Engineer: A phenylalanine stands out on a helix at this site. The target is an acyl carrier protein from Agathobacter, and the binder is a nanobody.

Target sequence: MSTREQLMEILEELRPDIDFENEQALIDDHIMESFDVVALVSSLADEFDITVRPKDLLPKNFNNVDAMVELIERLMEE

Starting nanobody: QVQLQESGGGLVQAGGSLRLSCAASERGFRILITGWFRQAPGREREFLAQISVADGSTYYAESVKDRTTISRDNAKNTVYLEMNNLNADDTGIYFCAAIATSPSDDDNPKIYWGQGTQVTVSS

Co-folded model of the target and the binder:
Amino acid sequence: MSTREQLMEILEELRPDIDFENEQALIDDHIMESFDVVALVSSLADEFDITVRPKDLLPKNFNNVDAMVELIERLMEE
Amino acid sequence: QVQLQESGGGLVQAGGSLRLSCAASERGFRILITGWFRQAPGREREFLAQISVADGSTYYAESVKDRTTISRDNAKNTVYLEMNNLNADDTGIYFCAAIATSPSDDDNPKIYWGQGTQVTVSS
Repeated sequence: MSTREQLMEILEELRPDIDFENEQALIDDHIMESFDVVALVSSLADEFDITVRPKDLLPKNFNNVDAMVELIERLMEE
Repeated sequence: QVQLQESGGGLVQAGGSLRLSCAASERGFRILITGWFRQAPGREREFLAQISVADGSTYYAESVKDRTTISRDNAKNTVYLEMNNLNADDTGIYFCAAIATSPSDDDNPKIYWGQGTQVTVSS
């Protein structure tokens, strides 16, 4: 499966009520909150064998699925 | 690790109020945020409110913010949830949760959950 497909499975398990494919301001519009982000980061670390550091915890990295994919792929190369 | 103990649940009359407590045993961990969730049977866990330990700032789910208050007693290391004007839709298990870091890994916050306390609203 692609990075995007794996991420979408994680997001749908985390918050099945959110239309992640169409949201562009998940953080800025408070659609996802602190507990959602911490749970997501934990799942990303496990699934992709990456470490999300405090410097990566920026709204621009989590406001939409495309940004999350870009972050994940960058962290996998480090 | 953080351990959280909810109390204050039970049977409540419609139109009444609840006041739940979440006592934390930090065991060397640093709690950053404490929150309350609830879950009705057959439904997904729902965020209600959170409070930041650092500055006391609060955030509430829109559906309940007009009748809900979260607060913290620093001396007792306890977080409270008060909710007024209860109705049958408020029945469920109420969970306390904390975002906390261990002393050995201060950059890696995790979520810790309490066991939950049942609240039942009757007419």

How do they meet?

Analyst: All structures and binding outcomes here are computed, not measured. Numbering is sequential along each chain, with no antibody scheme. The target's Phe35 is surrounded by the binder's Ile33 in CDR1, framework Phe37, and Ala97, Ile99 and Ile111 in CDR3. The binder's Tyr59, in CDR2, rests against the target's His30 and hydrogen-bonds to its Glu33, while binder Asp107 meets target Pro54.

Engineer: Suppose someone swaps in Y59V, A98D and I99W. Is that a predicted upgrade for binding?

Analyst: No, a large downgrade, with no reliable pose. Valine cannot make Tyr59's hydrogen bond, aspartate brings charge near the target's Phe35, and tryptophan may crowd the space Ile99 fills against the target's Ser34, Phe35 and Val38. Any of these could be responsible.

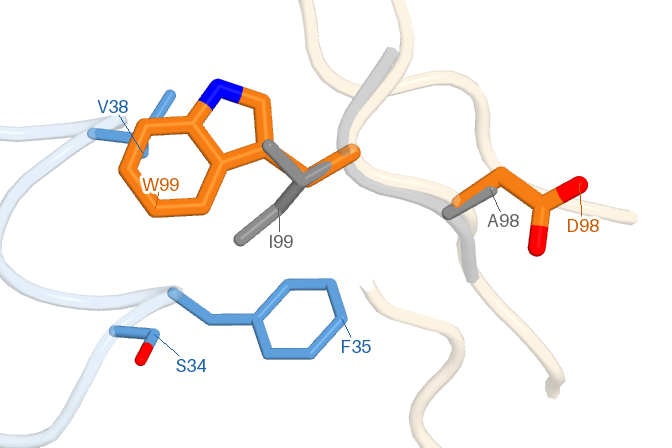
I99W and A98D laid onto the earlier pose near target Ser34, Phe35 and Val38, with old side chains gray, new ones orange and target residues blue. The close-ups each come from a single predicted structure, whose polar contacts are dashed; a bond that most other predictions lack is treated as absent in the text.

Engineer: Pick the word for predicted binding with F29Y and D105L: stronger or weaker?

Analyst: Stronger, so this candidate becomes the working design. Binder position 29, in CDR1, has no steady contact either way. In CDR3, Leu105 grazes the target's Arg53 and Pro54, where Asp105 had no lasting contact. The loop seems to resettle: Asp107 loosens from Pro54, Asn108 gains target Val41 and Val52, and Pro109 gains target Leu57. Neither substitution is tested alone.

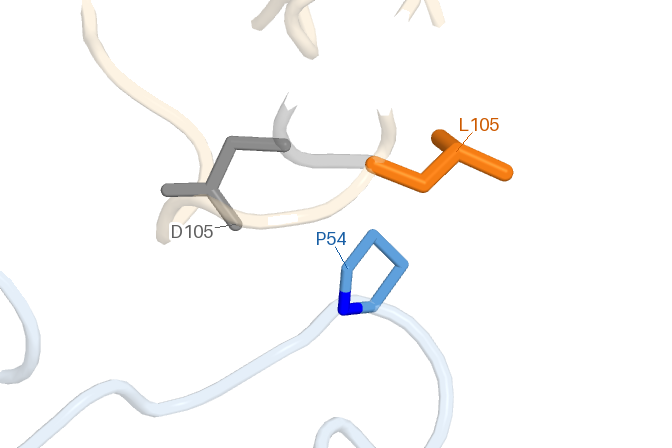
D105L near target Pro54, with the old binder laid onto the new pose.

Engineer: Tell me what G35S with A98V does to predicted affinity.

Analyst: It lowers it sharply, and no dependable pose emerges. The binder's Gly35, in CDR1, and Ala98 both just brush the target's Phe35. Each substitution adds bulk, so perhaps space is short beside that ring.

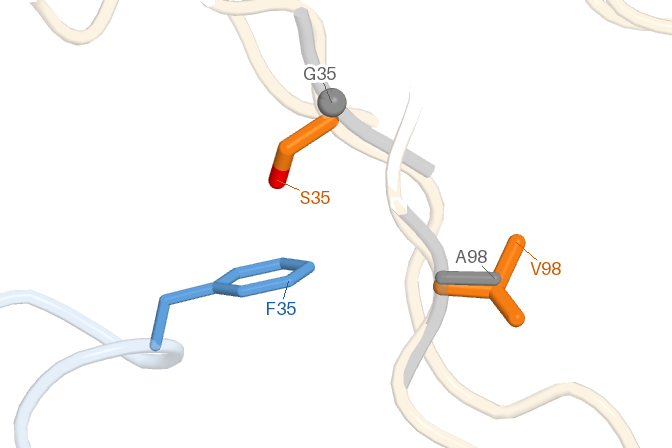
G35S and A98V beside target Phe35.

Engineer: Do Y59D and N108F leave predicted binding better or worse than in the working design?

Analyst: Worse. Asp59 gives up the tyrosine's contacts and puts a negative charge near the target's Glu33, which probably repels it. Phe108 keeps target Val41 and trades Val52 for Val38 and Leu57, while binder Pro109 loses Leu57. The two effects cannot be separated.

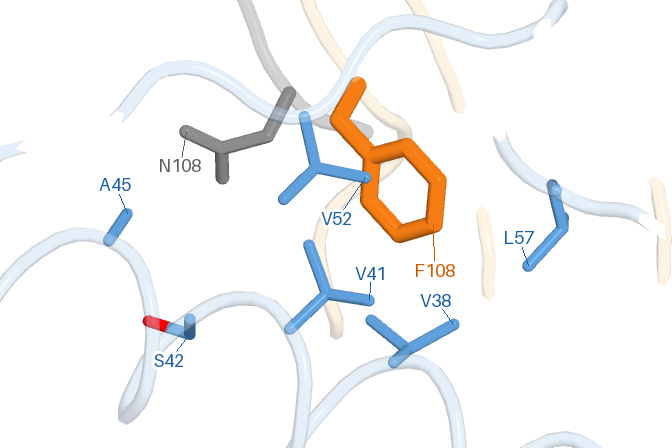
N108F among target Val38, Val41, Val52 and Leu57.

Engineer: Suppose N108T goes in alone. Is that an expected upgrade?

Analyst: Yes, an upgrade, and it carries forward. Thr108 keeps the asparagine's contacts with target Val41 and Val52, adds Ala45, and hydrogen-bonds to the Val52 backbone. Threonine's methyl and hydroxyl plausibly suit a greasy patch with exposed backbone. Nearby, binder Leu105 settles on target Pro54, and binder Pro109 gains target Val38 and a backbone hydrogen bond to Ser42.

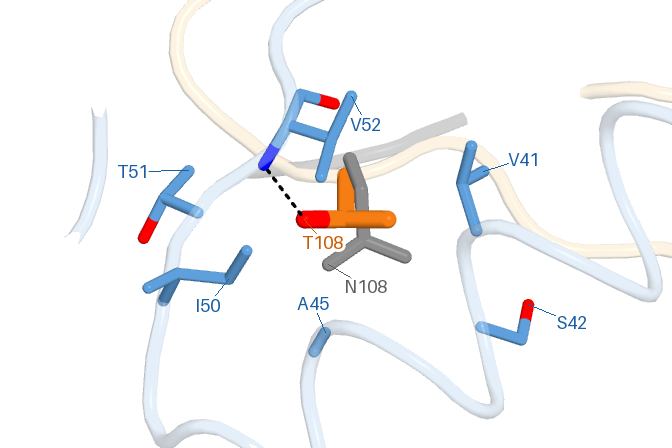
N108T near target Val41, Ala45 and Val52.

Engineer: With R30V, S102T and D106E, is modelled binding stronger or weaker?

Analyst: Stronger, and all three join the working design. Binder positions 30, in CDR1, and 102, in CDR3, have no steady contact before or after. Asp106 only skims the target's Thr51 and Arg53, whereas the longer Glu106 forms a salt bridge with Arg53. That is the likeliest gain, though this candidate cannot isolate it. Binder Pro109 slips off target Val38.

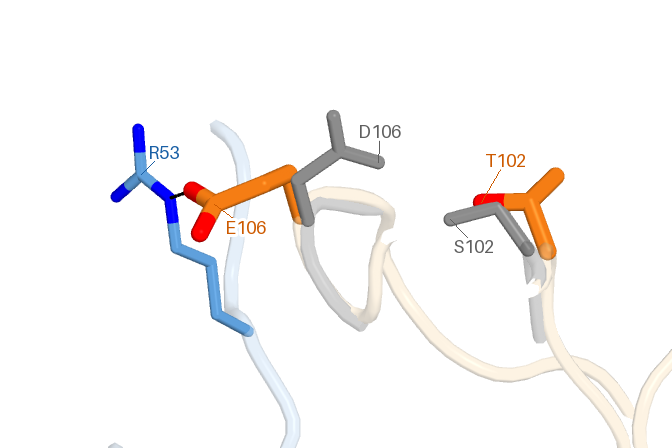
D106E and S102T, with target Arg53.

Engineer: What does P109D do to predicted affinity?

Analyst: It lowers it greatly, leaving no trustworthy pose. The binder's Pro109 lies against target Pro54 and Leu57, with its backbone bonded to Ser42. Aspartate probably suits that nonpolar surface poorly, and it lacks the ring that stiffens the loop.

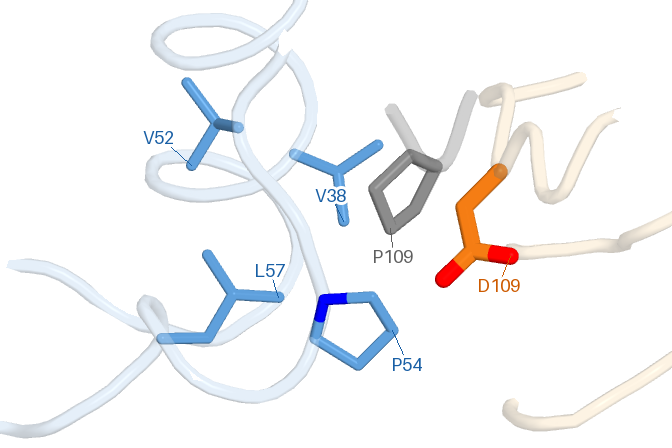
P109D near target Val38, Pro54 and Leu57.

Engineer: Is binding expected to be better or worse with G35R and E106I?

Analyst: Much worse, with no convincing placement. Arginine puts a long, charged side chain where the binder's glycine just brushes target Phe35, and isoleucine cannot form the salt bridge to target Arg53. Both may contribute.

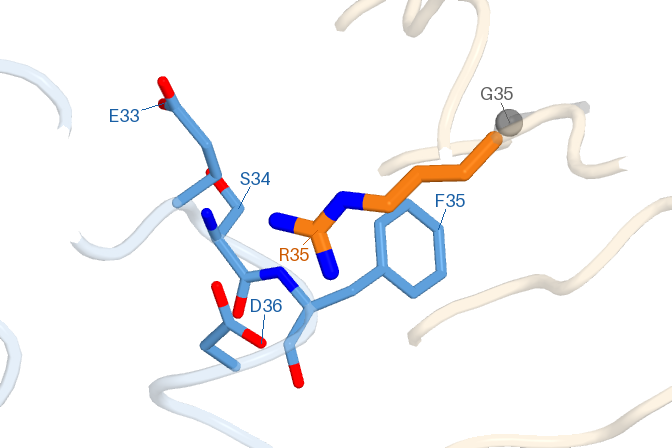
G35R laid onto the earlier pose, near target Glu33, Ser34, Phe35 and Asp36.

Engineer: Suppose the only substitution is E106Y. A predicted upgrade?

Analyst: No, a downgrade. Tyr106 still leans on the target's Arg53, but the salt bridge is gone. This suggests that the charge pairing matters beyond simple contact.

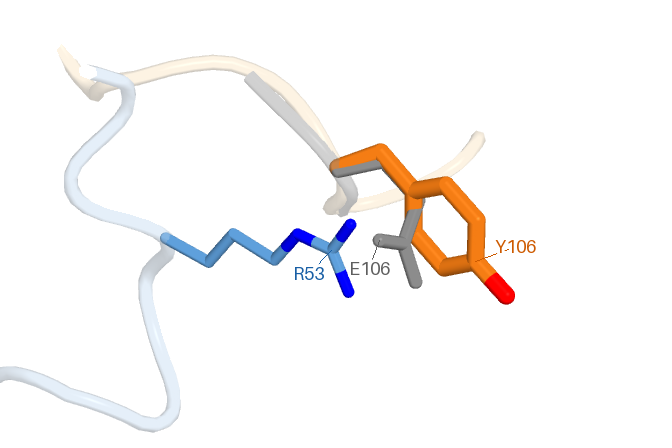
E106Y beside target Arg53.

Engineer: Pick the word for A97W's computed binding: stronger or weaker?

Analyst: Far weaker. Trp97 touches the target's Phe35 as alanine does, and binder Trp113 joins in, but binder Ile33 and Ile99 lose the ring. The working design's hydrogen bond from Gln50, in CDR2, to target Ser34 also disappears. The bulky indole seems to displace Phe35 from its pocket.

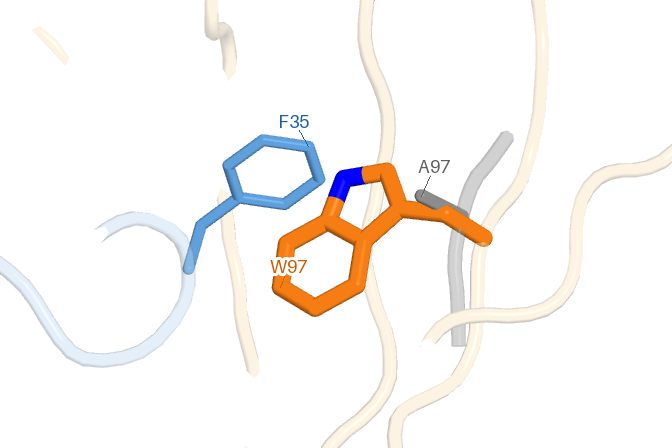
A97W beside target Phe35.

Engineer: Tell me what A97M with T108K does to expected affinity.

Analyst: It lowers it steeply, and the pose is uncertain. Methionine may crowd target Phe35 where the binder's alanine fits. Lysine brings length and charge to Thr108's place among target Val41, Ala45 and Val52, and lacks the hydroxyl for bonding to the backbone. Either could explain it.

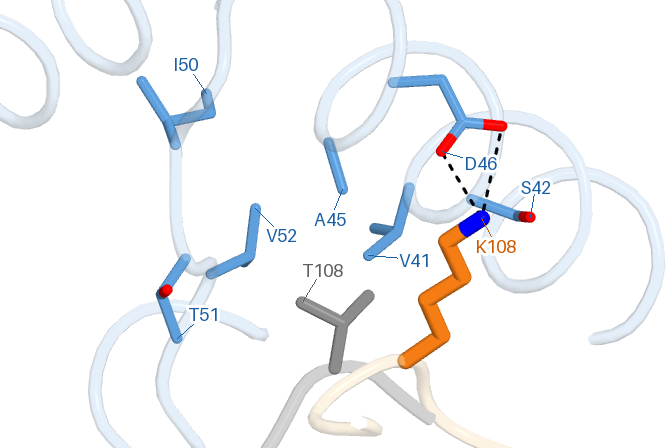
T108K near target Val41, Ala45, Asp46 and Val52.

Engineer: Do Y59H, A98Y and I99L leave modelled binding better or worse?

Analyst: Much worse, though the contacts hardly explain it. His59 keeps target His30 and the hydrogen bond to Glu33, Tyr98 still only grazes Phe35, and Leu99 meets the same residues as isoleucine. Elsewhere, binder Pro109 gains target Val38 and binder Thr108 loses target Ala45.

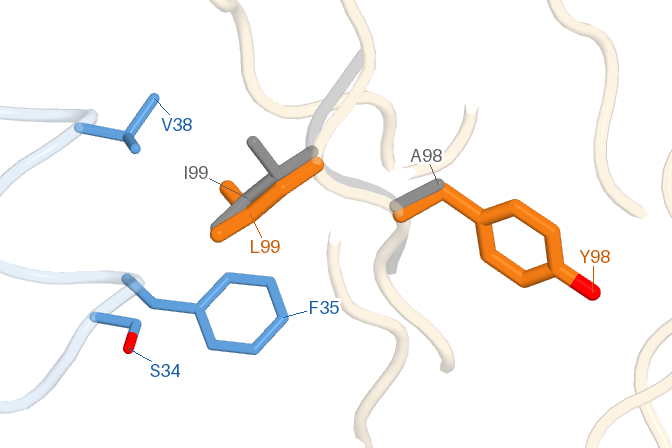
I99L and A98Y near target Ser34, Phe35 and Val38.

Engineer: Suppose someone swaps in P109Y. Is that an upgrade in the predictions?

Analyst: No, a large downgrade. Tyr109 keeps target Pro54 and Leu57 and adds Val38, but loses the backbone bond to Ser42. Its neighbours let go too: Leu105 of Pro54, Glu106 of its Arg53 salt bridge, and Thr108 of Val41. Together with the aspartate result, this suggests that proline holds the loop in shape.

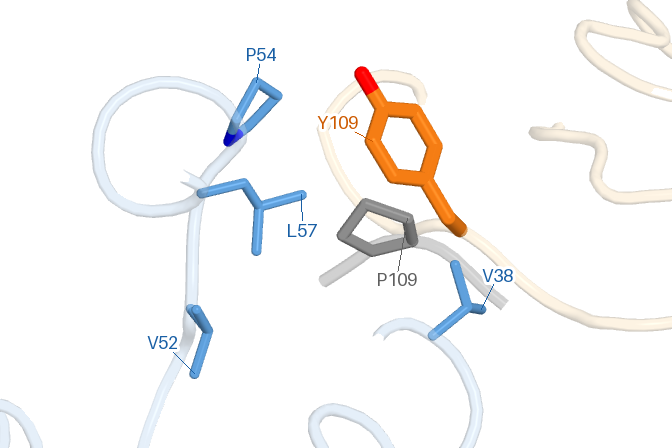
P109Y near target Val38, Pro54 and Leu57.

Engineer: And I111M: stronger or weaker predicted binding?

Analyst: Weaker. Met111 covers the same target residues as isoleucine, Phe35, Val38 and Ala39, while binder Thr108 loses target Ala45. The stiffer, branched isoleucine may fit this helix face better, but the contacts say little.

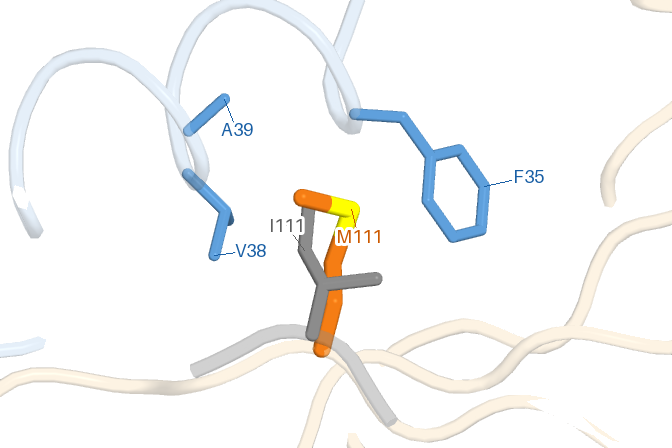
I111M against target Phe35, Val38 and Ala39.

Engineer: What does V30R do to computed affinity?

Analyst: It leaves it about unchanged, and the working design keeps Val30. Neither residue makes steady contact with the target. Since this reverses R30V, that substitution probably contributed little to the earlier gain.

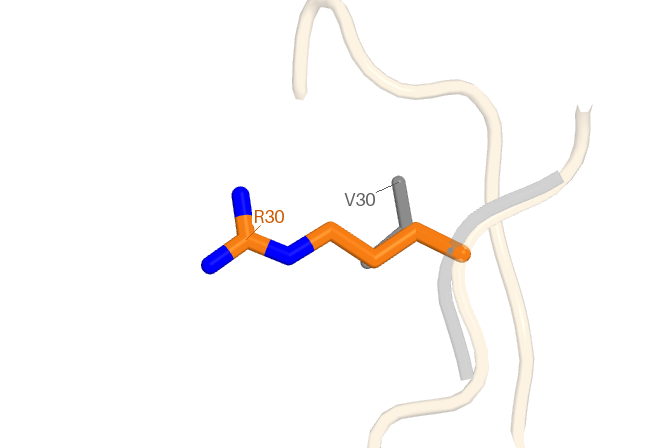
V30R, with no target residue close enough to draw.

Engineer: Does L105V leave expected binding better or worse?

Analyst: Far worse. Leucine sits against the target's Pro54, which the shorter valine scarcely reaches. Binder Thr108 also loses target Val41 and Ala45, and binder Gln50 loses its bond to target Ser34. Leucine's reach may help seat the wider interface.

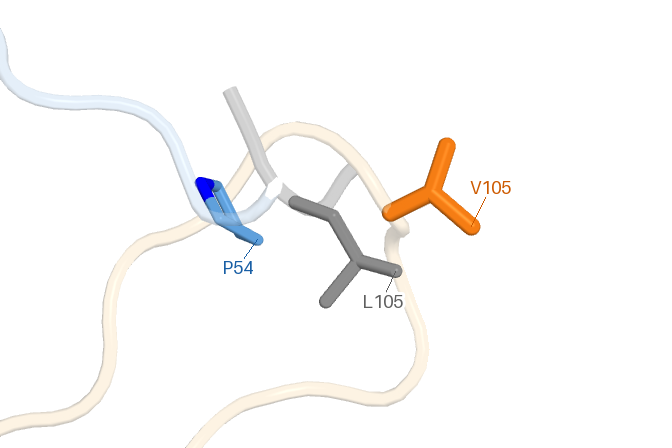
L105V beside target Pro54.

Engineer: Suppose A98G, I99T and D107M go in together. A predicted upgrade?

Analyst: No, a downgrade. Thr99 keeps target Phe35 and Val38 but loses Ser34, and offers less nonpolar surface than isoleucine. Gly98 and Met107 remain as marginal as the residues they replace. Binder Thr101 gains target Pro54 and binder Pro109 gains target Val38, evidently without compensating. No single substitution can be blamed.

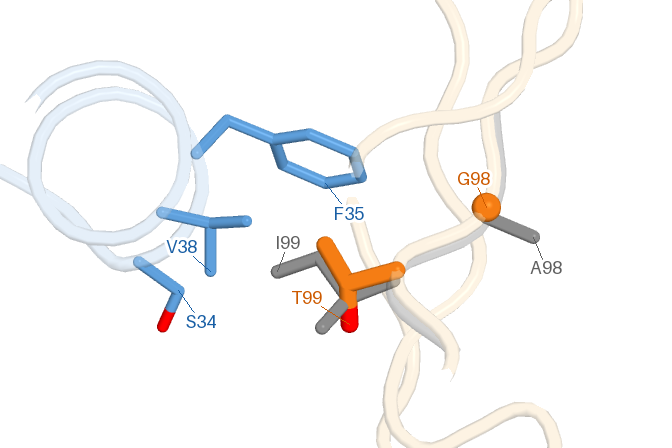
I99T and A98G near target Ser34, Phe35 and Val38.

Engineer: Pick the word for D107F's modelled binding: stronger or weaker?

Analyst: Much weaker. Like aspartate, Phe107 only skims the target loop from Thr51 to Pro54, so the contacts do not explain the drop. Aspartate may support the shape of CDR3, but that is a guess.

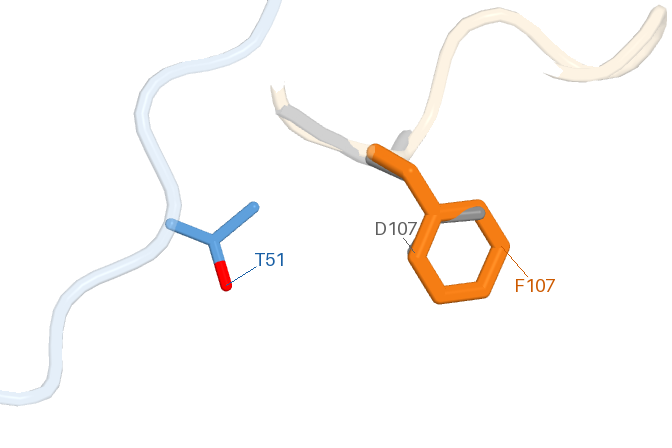
D107F near target Thr51.

Engineer: Which design comes out best overall?

Analyst: The one carrying F29Y, R30V, S102T, D105L, D106E and N108T. It is predicted to bind far better than the start, with a confidently modelled interface.

Final sequence: QVQLQESGGGLVQAGGSLRLSCAASERGYVILITGWFRQAPGREREFLAQISVADGSTYYAESVKDRTTISRDNAKNTVYLEMNNLNADDTGIYFCAAIATTPSLEDTPKIYWGQGTQVTVSS

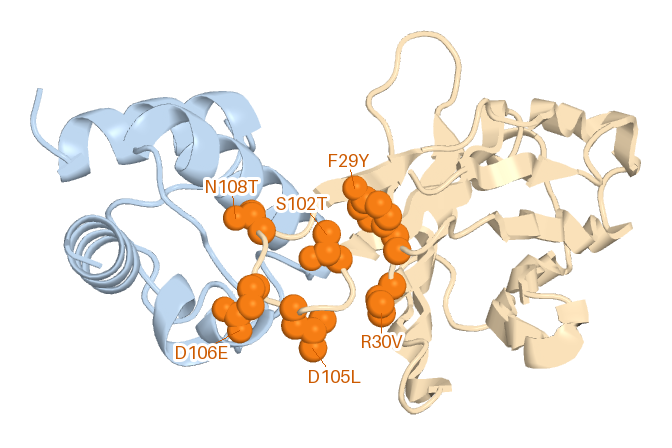
The final complex, with the target pale blue, the binder pale orange and side chains that differ from the start as orange spheres.

Engineer: So what does this target want from a binder?

Analyst: The predictions favor a snug nonpolar pocket for the target's Phe35, built from the binder's Ile33, Phe37, Ile99 and Ile111, with a small Ala97 leaving room. Candidates that enlarge binder Gly35 or Ala98 also fare badly, though always alongside other substitutions. At the rim, the best design has Gln50 bonded to target Ser34 and Tyr59 to target Glu33.

Along CDR3, they favor a leucine at 105 long enough to reach target Pro54, a glutamate at 106 to pair with Arg53, and a compact threonine at 108 that nestles by Val41 and Ala45 while bonding to the Val52 backbone. Proline is preferred at 109, against Pro54 and Leu57, and Asp107 is best retained despite its light contact.

They argue against crowding Phe35, replacing that proline, shortening that leucine or giving up the salt bridge, and probably against negative charge beside the target's Glu33.